Mutations in a minibinder against AF_0758

The target was the uncharacterized protein AF_0758 from Archaeoglobus fulgidus.

Target sequence: NTMTEDMKRSVMSQSLEQSFKKIQYIIHSVSFGEVPSQAVEIELQGGTLTLDKSDPEFIVAFVNYTETNPSNLPCGRVPNSVPLCINLSTGRLYTACTHTGYNFSACTLNHTIGKIVYRYKDWFLTLEAGSVFSKYSNQDYSKLLYEPRILYNATLSTPGKRFLVMTIPLLDGELSIGGSGRFRFVLNEGNSNVSLISVSNLGQDFNDAYVILRGTENKDAWCRFFERSGDVFNTTLDDTKTSYRRCSNSENAMASIKLSNVHEIIVIFRQVLFST

Starting minibinder: SDRYEIRVRTNDPWLARLIALEIQWLAYEMGYEVTIVMYGDEVRIRFRGDPDELEEFLDAIRYIAQRFAKQLAWYLGKPTPEITVTVHTEDS

Modelled complex:
Amino acid sequence: NTMTEDMKRSVMSQSLEQSFKKIQYIIHSVSFGEVPSQAVEIELQGGTLTLDKSDPEFIVAFVNYTETNPSNLPCGRVPNSVPLCINLSTGRLYTACTHTGYNFSACTLNHTIGKIVYRYKDWFLTLEAGSVFSKYSNQDYSKLLYEPRILYNATLSTPGKRFLVMTIPLLDGELSIGGSGRFRFVLNEGNSNVSLISVSNLGQDFNDAYVILRGTENKDAWCRFFERSGDVFNTTLDDTKTSYRRCSNSENAMASIKLSNVHEIIVIFRQVLFST
Amino acid sequence: SDRYEIRVRTNDPWLARLIALEIQWLAYEMGYEVTIVMYGDEVRIRFRGDPDELEEFLDAIRYIAQRFAKQLAWYLGKPTPEITVTVHTEDS
């Protein structure tokens, strides 16, 4: 019975998706000290669940398009930033700028934030940057299931000024489990506190800010999320095309968005540790 | 016509932004639609609901705001700010 088999597959995927929603919630709860540690039980149903600490990278860059030497930028205005050259097409960072296309001086912050990935045959569930995605290996696109903690439904009382607030979990520790049956792992509050507090008046020192997620398999879903998130993510790069206006894709599995006319950016990075 | 404006004053504009993010998420999880506007160190949340829904949302906001303020102040090495939550009716 094809209809009965489709219902069984739907129940399986729904169960794993709900488990990832619980994991998302627990990561946030542990990140902000509501509990220092919480155990998770999950039925893997023949799949694998792994922590990948090597990808993705999360980059915030405050760019000056005319300064050719990054060390001349006033990066003291951007706490914990490093003056580097950024290629806006690839998201790669260099110590020196060349005078080619997308290479610009910037005050940059970057972290490798990690991800957890559930795999069953050709189906993947990924949690990265606090968001959950579903993807099949034979498709070029992902589905955003559970949104990141990004403030997108708020305005400043001062008209025409915008702000962006995010909380990004840094996933570390160890997780590699798989098979049939019920498995248990623990999420723990991390020992390192990593934060970026950035209030930017972009006029005199920087032209634009960029938020870049590099090394993601979910770039199209990230781009669609950024494009629908209202006033905070409006850009002026290309007013005739929304996808190009707010977000770009690259061959390096990157999603990026240009933030023009943004008054404030606040990003908090909080470490969460997986153990078995 | 049960329209309310919840005001959360933090005495720290930076903290107010972070609390606003948590309130947005809280509203999403509870199934409430809200509009959030930042007035310096104060978060103003426009909410439509009945008095029981308002009470539930207010209790959740008070809990989240106090816990978050304490943890974030500790994390940032700042004194724990005083958080004030008030409710105003919205005439429309």

All structures and binding outcomes here were computed predictions, not measurements.

The first step was Gln24Glu, in the binder's first helix. The glutamine had hydrogen-bonded to the target backbone at Ile150 and Asn153 and rested against target Leu151. According to the structural model, the mutation greatly decreased binding, and no reliable bound arrangement emerged. Glutamate has nearly the same shape as glutamine but cannot donate hydrogen bonds, so it probably left a negative charge facing backbone oxygens that needed a donor.

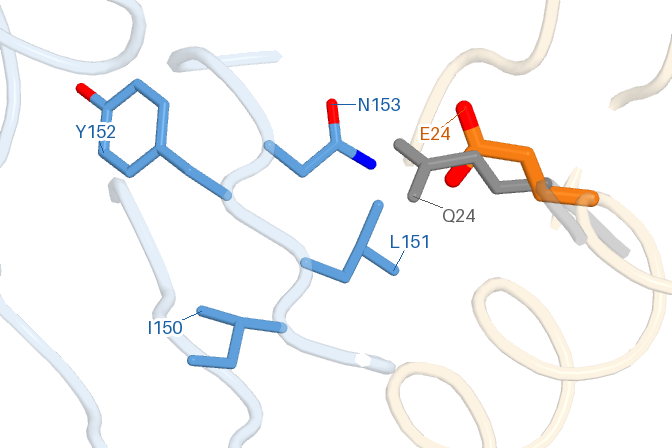
Binder Gln24Glu, with the old side chain in gray, the new one in orange, and target Ile150, Leu151, Tyr152 and Asn153 in blue. These views use one predicted model apiece and draw its polar contacts as dashes; the text counts only contacts that most of the models share.

One turn back along that helix came Leu21Phe. The leucine had nestled among target Arg149, Ile150, Leu151 and Val165. Modelled with the target, this variant was seemingly a far weaker binder than the start. It could not be placed with confidence, which suggested a pocket too tight for a rigid aromatic ring.

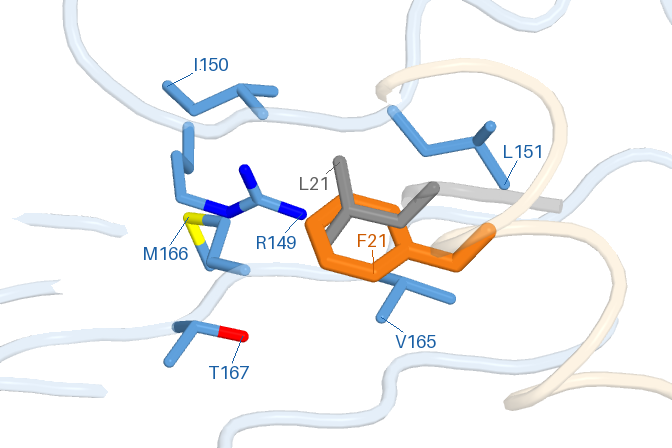
Binder Leu21Phe with target Arg149 to Leu151 and Val165 to Thr167.

Next door, Ala20Thr replaced an alanine that only grazed target Leu151. The predicted outcome was a large loss of binding, again without a dependable complex. A residue with little contact can still have little room, and threonine's branched side chain may have crowded the interface or strained the helix.

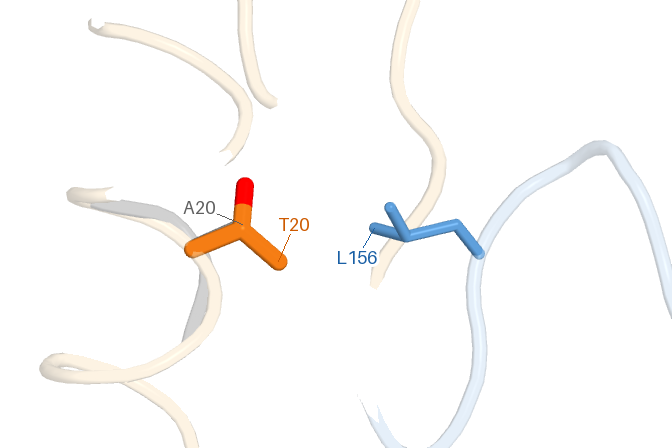
Binder Ala20Thr near target Leu156, with the earlier binder superimposed on the variant.

The next step, still in the first helix, was Trp25Tyr. The tryptophan had lain against the target's Gln24, Glu147 and Arg149. In the model, this mutation greatly increased binding, and the variant became the running best. Tyrosine kept the packing against target Glu147 and Arg149 while adding hydrogen bonds to target Gln24 and the Glu147 backbone, which binder Tyr28 now also bonded to. A smaller ring tipped with a hydroxyl apparently suited this polar patch.

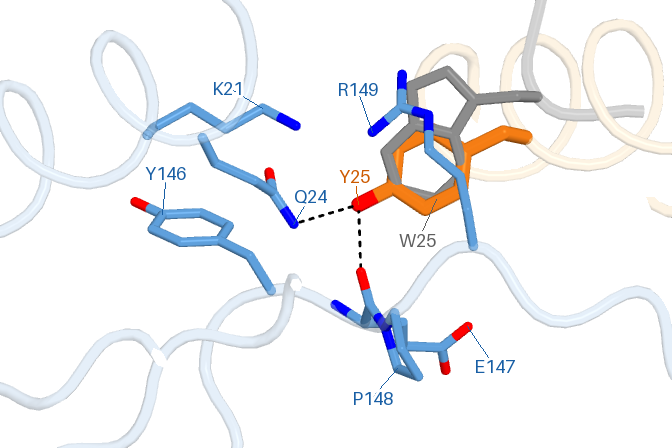
Binder Trp25Tyr with target Lys21, Gln24 and Tyr146 to Arg149.

On that background, Trp14Tyr and Gln71His were made together. Binder Trp14, in the first helix, had touched target Leu196, Glu264 and Ile266, while Gln71, in the second, had leaned on target Phe32. The modelled variant was probably a weaker binder, and it was set aside. Tyr14 touched target Ile197 and Ile266, and His71 hydrogen-bonded to target Arg270 and the Phe32 backbone, but binder Phe68, Leu72 and Tyr75 each lost some packing. This step alone could not separate the two mutations.

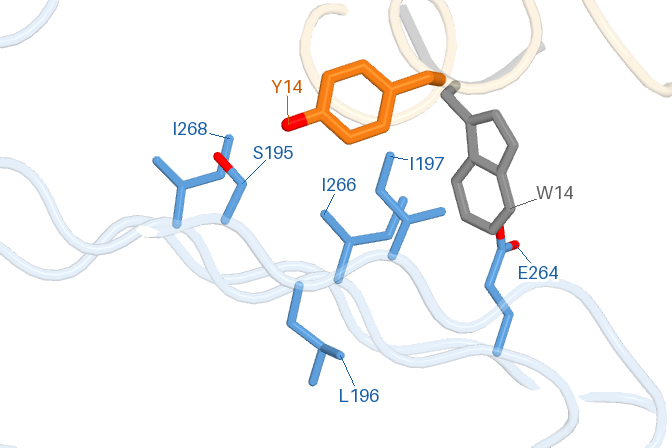
Binder Trp14Tyr with target Leu196, Ile197, Glu264 and Ile266.

Then Gln71His was made by itself, replacing the same glutamine beside target Phe32. The predicted outcome was essentially no change in binding, so the running best kept its glutamine. The histidine lay against target Phe32 and Glu34. Its neutrality pointed to Trp14Tyr, alone or in combination, as the likely cost in the previous step, perhaps because tryptophan covered that largely hydrophobic surface better.

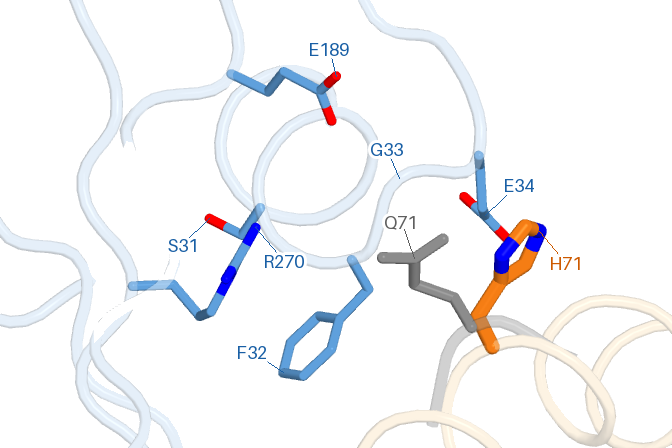
Binder Gln71His with target Ser31 to Glu34, Glu189 and Arg270.

The following step paired Tyr39Glu with Gln71Arg. Tyr39, on the binder's second strand, had touched target Ser157, and Gln71 still sat against target Phe32. According to the model, the pair increased binding, and both were carried forward. Glu39 hydrogen-bonded to target Ser157, while Arg71 lay along target Phe32 and Gly33 and formed a salt bridge with Glu189, despite the nearby positive charge of target Arg270. Either new polar contact could have helped, and neither mutation was tested alone.

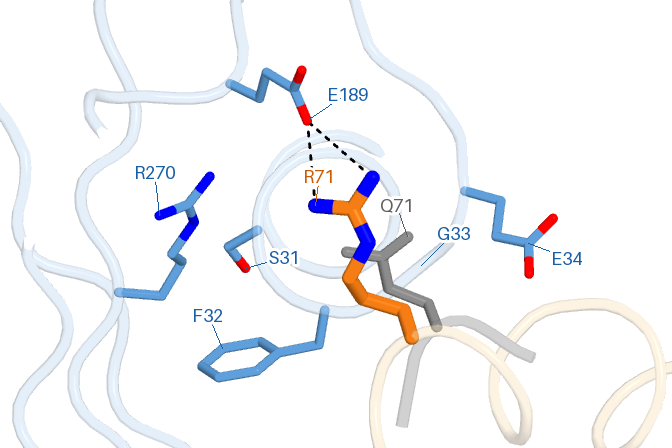
Binder Gln71Arg with target Ser31 to Glu34, Glu189 and Arg270.

Val37Thr changed a second-strand valine that had rested on target Ser157. In the computed complex, this variant seemed a weaker binder than the running best. Threonine only brushed target Thr155 and Ser157, and binder Glu39 lost its hydrogen bond. Exchanging a methyl group for a hydroxyl preserved the shape but apparently loosened the local packing.

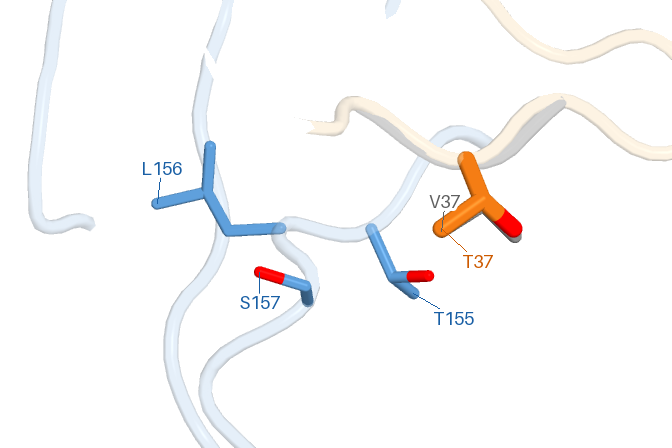
Binder Val37Thr with target Thr155, Leu156 and Ser157.

Next came Met38His. The methionine's backbone had paired with target Thr155 and Ser157, as neighbouring strands do in a sheet, while its side chain lay against target Leu156 and Phe163. The predicted result was a large loss of binding, with no trustworthy complex to inspect. A polar ring was probably a poor match for those hydrophobic neighbours.

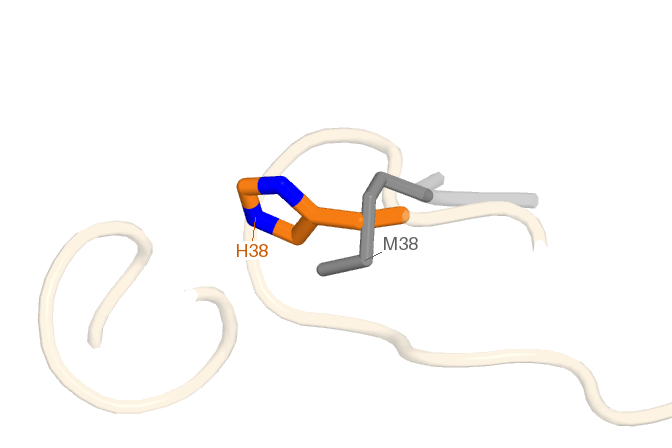
Binder Met38His, with the earlier binder superimposed on the variant.

Met38Phe replaced that same methionine beside target Leu156 and Phe163. According to the model, it left binding about the same, and it was not kept. Phenylalanine preserved the backbone pairing and the contact with target Phe163, and touched Leu151 in place of Leu156. A ring could evidently fit, which made polarity the likelier explanation for the histidine result.

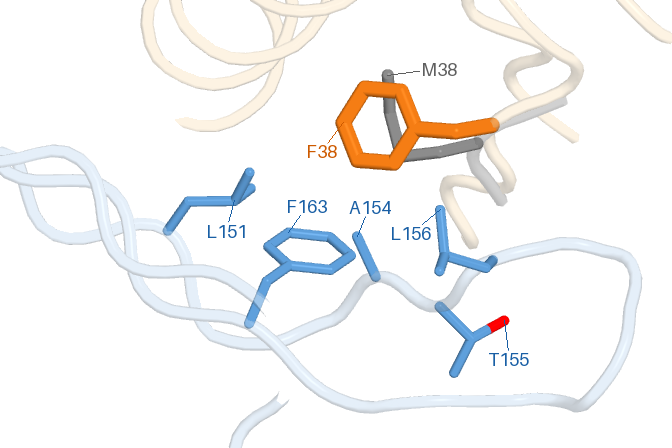
Binder Met38Phe with target Leu151, Ala154 to Leu156 and Phe163.

Ile36Arg and Glu39Tyr then changed the strand together. Binder Ile36 had covered target Ala154 and paired its backbone with Thr155, while binder Glu39 had hydrogen-bonded to target Ser157. Once modelled, the variant seemed a far weaker binder, and its position on the target was uncertain. Tyrosine had been accommodated at position 39 earlier, so suspicion fell on the long, charged arginine at a small hydrophobic contact, although this step did not isolate it.

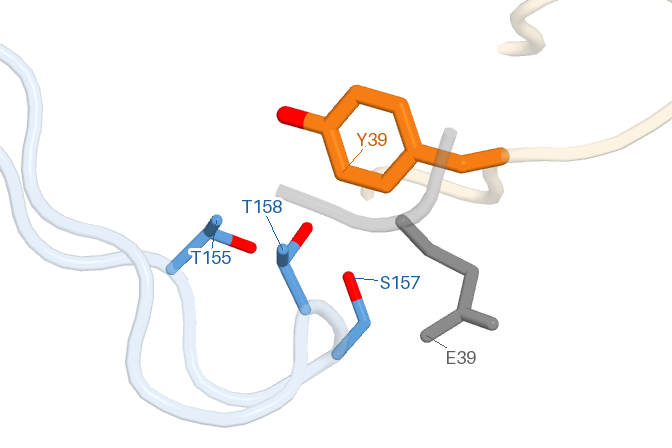
Binder Glu39Tyr with target Thr155, Ser157 and Thr158.

Met38Ile returned to the methionine lying against target Leu156 and Phe163. The predicted outcome was a slight improvement in binding, making this the running best. Isoleucine retained the same packing partners and backbone bonds, while binder Tyr25 lost its hydrogen bond to target Glu147 and binder Glu39 its bond to target Ser157. The contacts did not explain the gain, though isoleucine's general preference for strands may have contributed.

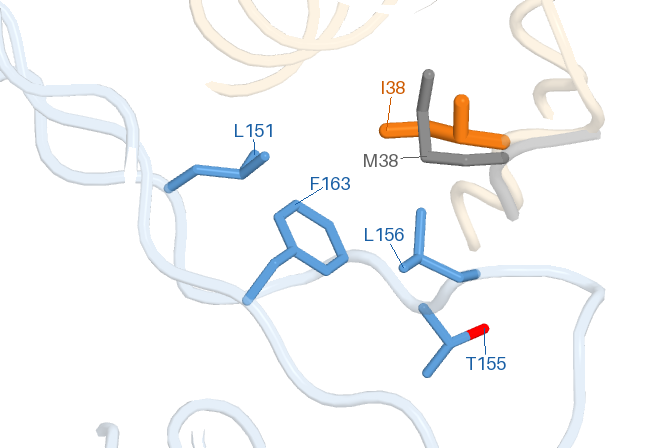
Binder Met38Ile with target Leu151, Thr155, Leu156 and Phe163.

Back in the first helix, Gln24Val replaced a glutamine that by now hydrogen-bonded to the target backbone at Ile150, Tyr152 and Asn153. The model indicated that this greatly decreased binding. Valine kept only the contact with target Leu151, and binder Arg17, Leu18 and Leu21 each lost some packing. Like glutamate, valine has no side-chain donor, so both results suggested that this target loop needed the amide's hydrogen bonds.

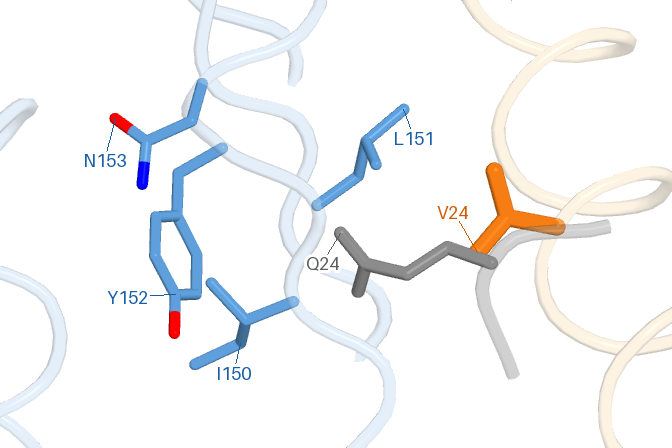
Binder Gln24Val with target Ile150 to Asn153.

Another step combined Arg17Leu with Glu39Thr. Arg17, in the first helix, had formed a salt bridge with target Glu264 and touched Ile266, while binder Glu39 had rested on target Ser157. The modelled variant was seemingly a weaker binder and was dropped. Leu17 reached target Phe163, Val165 and Ile266, and Thr39 hydrogen-bonded to target Ser157, but binder Leu21 and Gln24 lost some packing. The added hydrophobic contact may not have repaid the missing salt bridge, though either mutation could have been responsible.

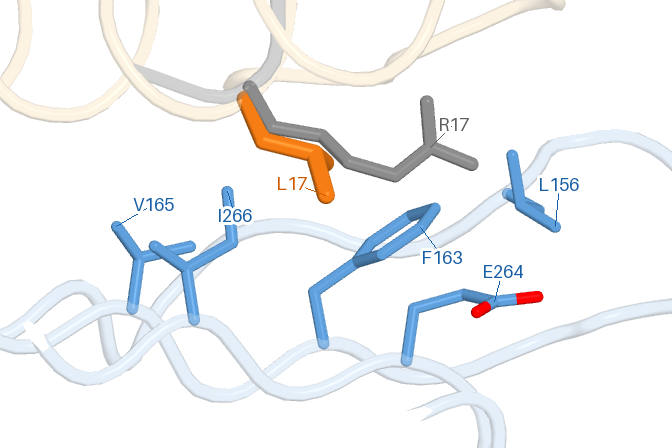
Binder Arg17Leu with target Leu156, Phe163, Val165, Glu264 and Ile266.

The best design overall carried Trp25Tyr, Met38Ile, Tyr39Glu and Gln71Arg. Its interface was modelled with confidence, and it was predicted to bind far better than the start.

Final sequence: SDRYEIRVRTNDPWLARLIALEIQYLAYEMGYEVTIVIEGDEVRIRFRGDPDELEEFLDAIRYIAQRFAKRLAWYLGKPTPEITVTVHTEDS

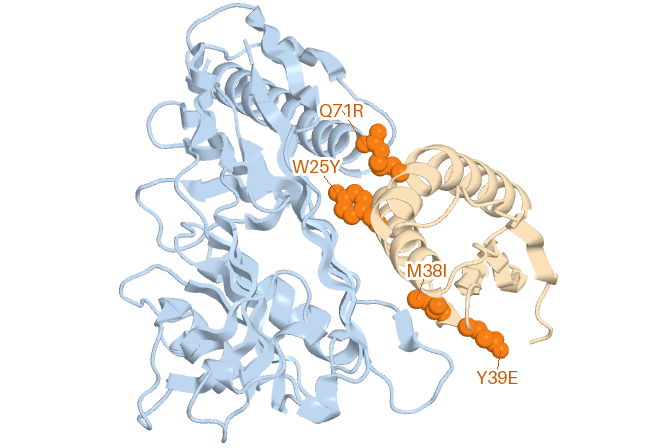
The whole final complex, with the target in pale blue, the binder in pale orange, and binder Tyr25, Ile38, Glu39 and Arg71 as orange spheres.

So what did this target want from a binder? On the first helix, the predictions favored a small alanine at position 20, a leucine at 21 fitted against target Leu151 and Val165, and a glutamine at 24 to bond with the backbone of the target's loop. Tyrosine at 25, offering both a ring and a hydroxyl, gave the clearest gain. With less certainty, they favored keeping binder Trp14 over target Ile266 and binder Arg17 opposite target Glu264.

Along the second strand, the predictions favored backbone pairing with target Thr155 and Ser157, supported by hydrophobic side chains at binder positions 36 to 38, with isoleucine narrowly preferred at 38. Binder Glu39 and Arg71 were favored as a pair, the arginine reaching target Glu189 from a helix that packed around target Phe32. The changes to avoid, by these predictions, were extra bulk at binder positions 20 and 21, loss of the amide at 24, and polar or charged side chains in the strand's hydrophobic stretch.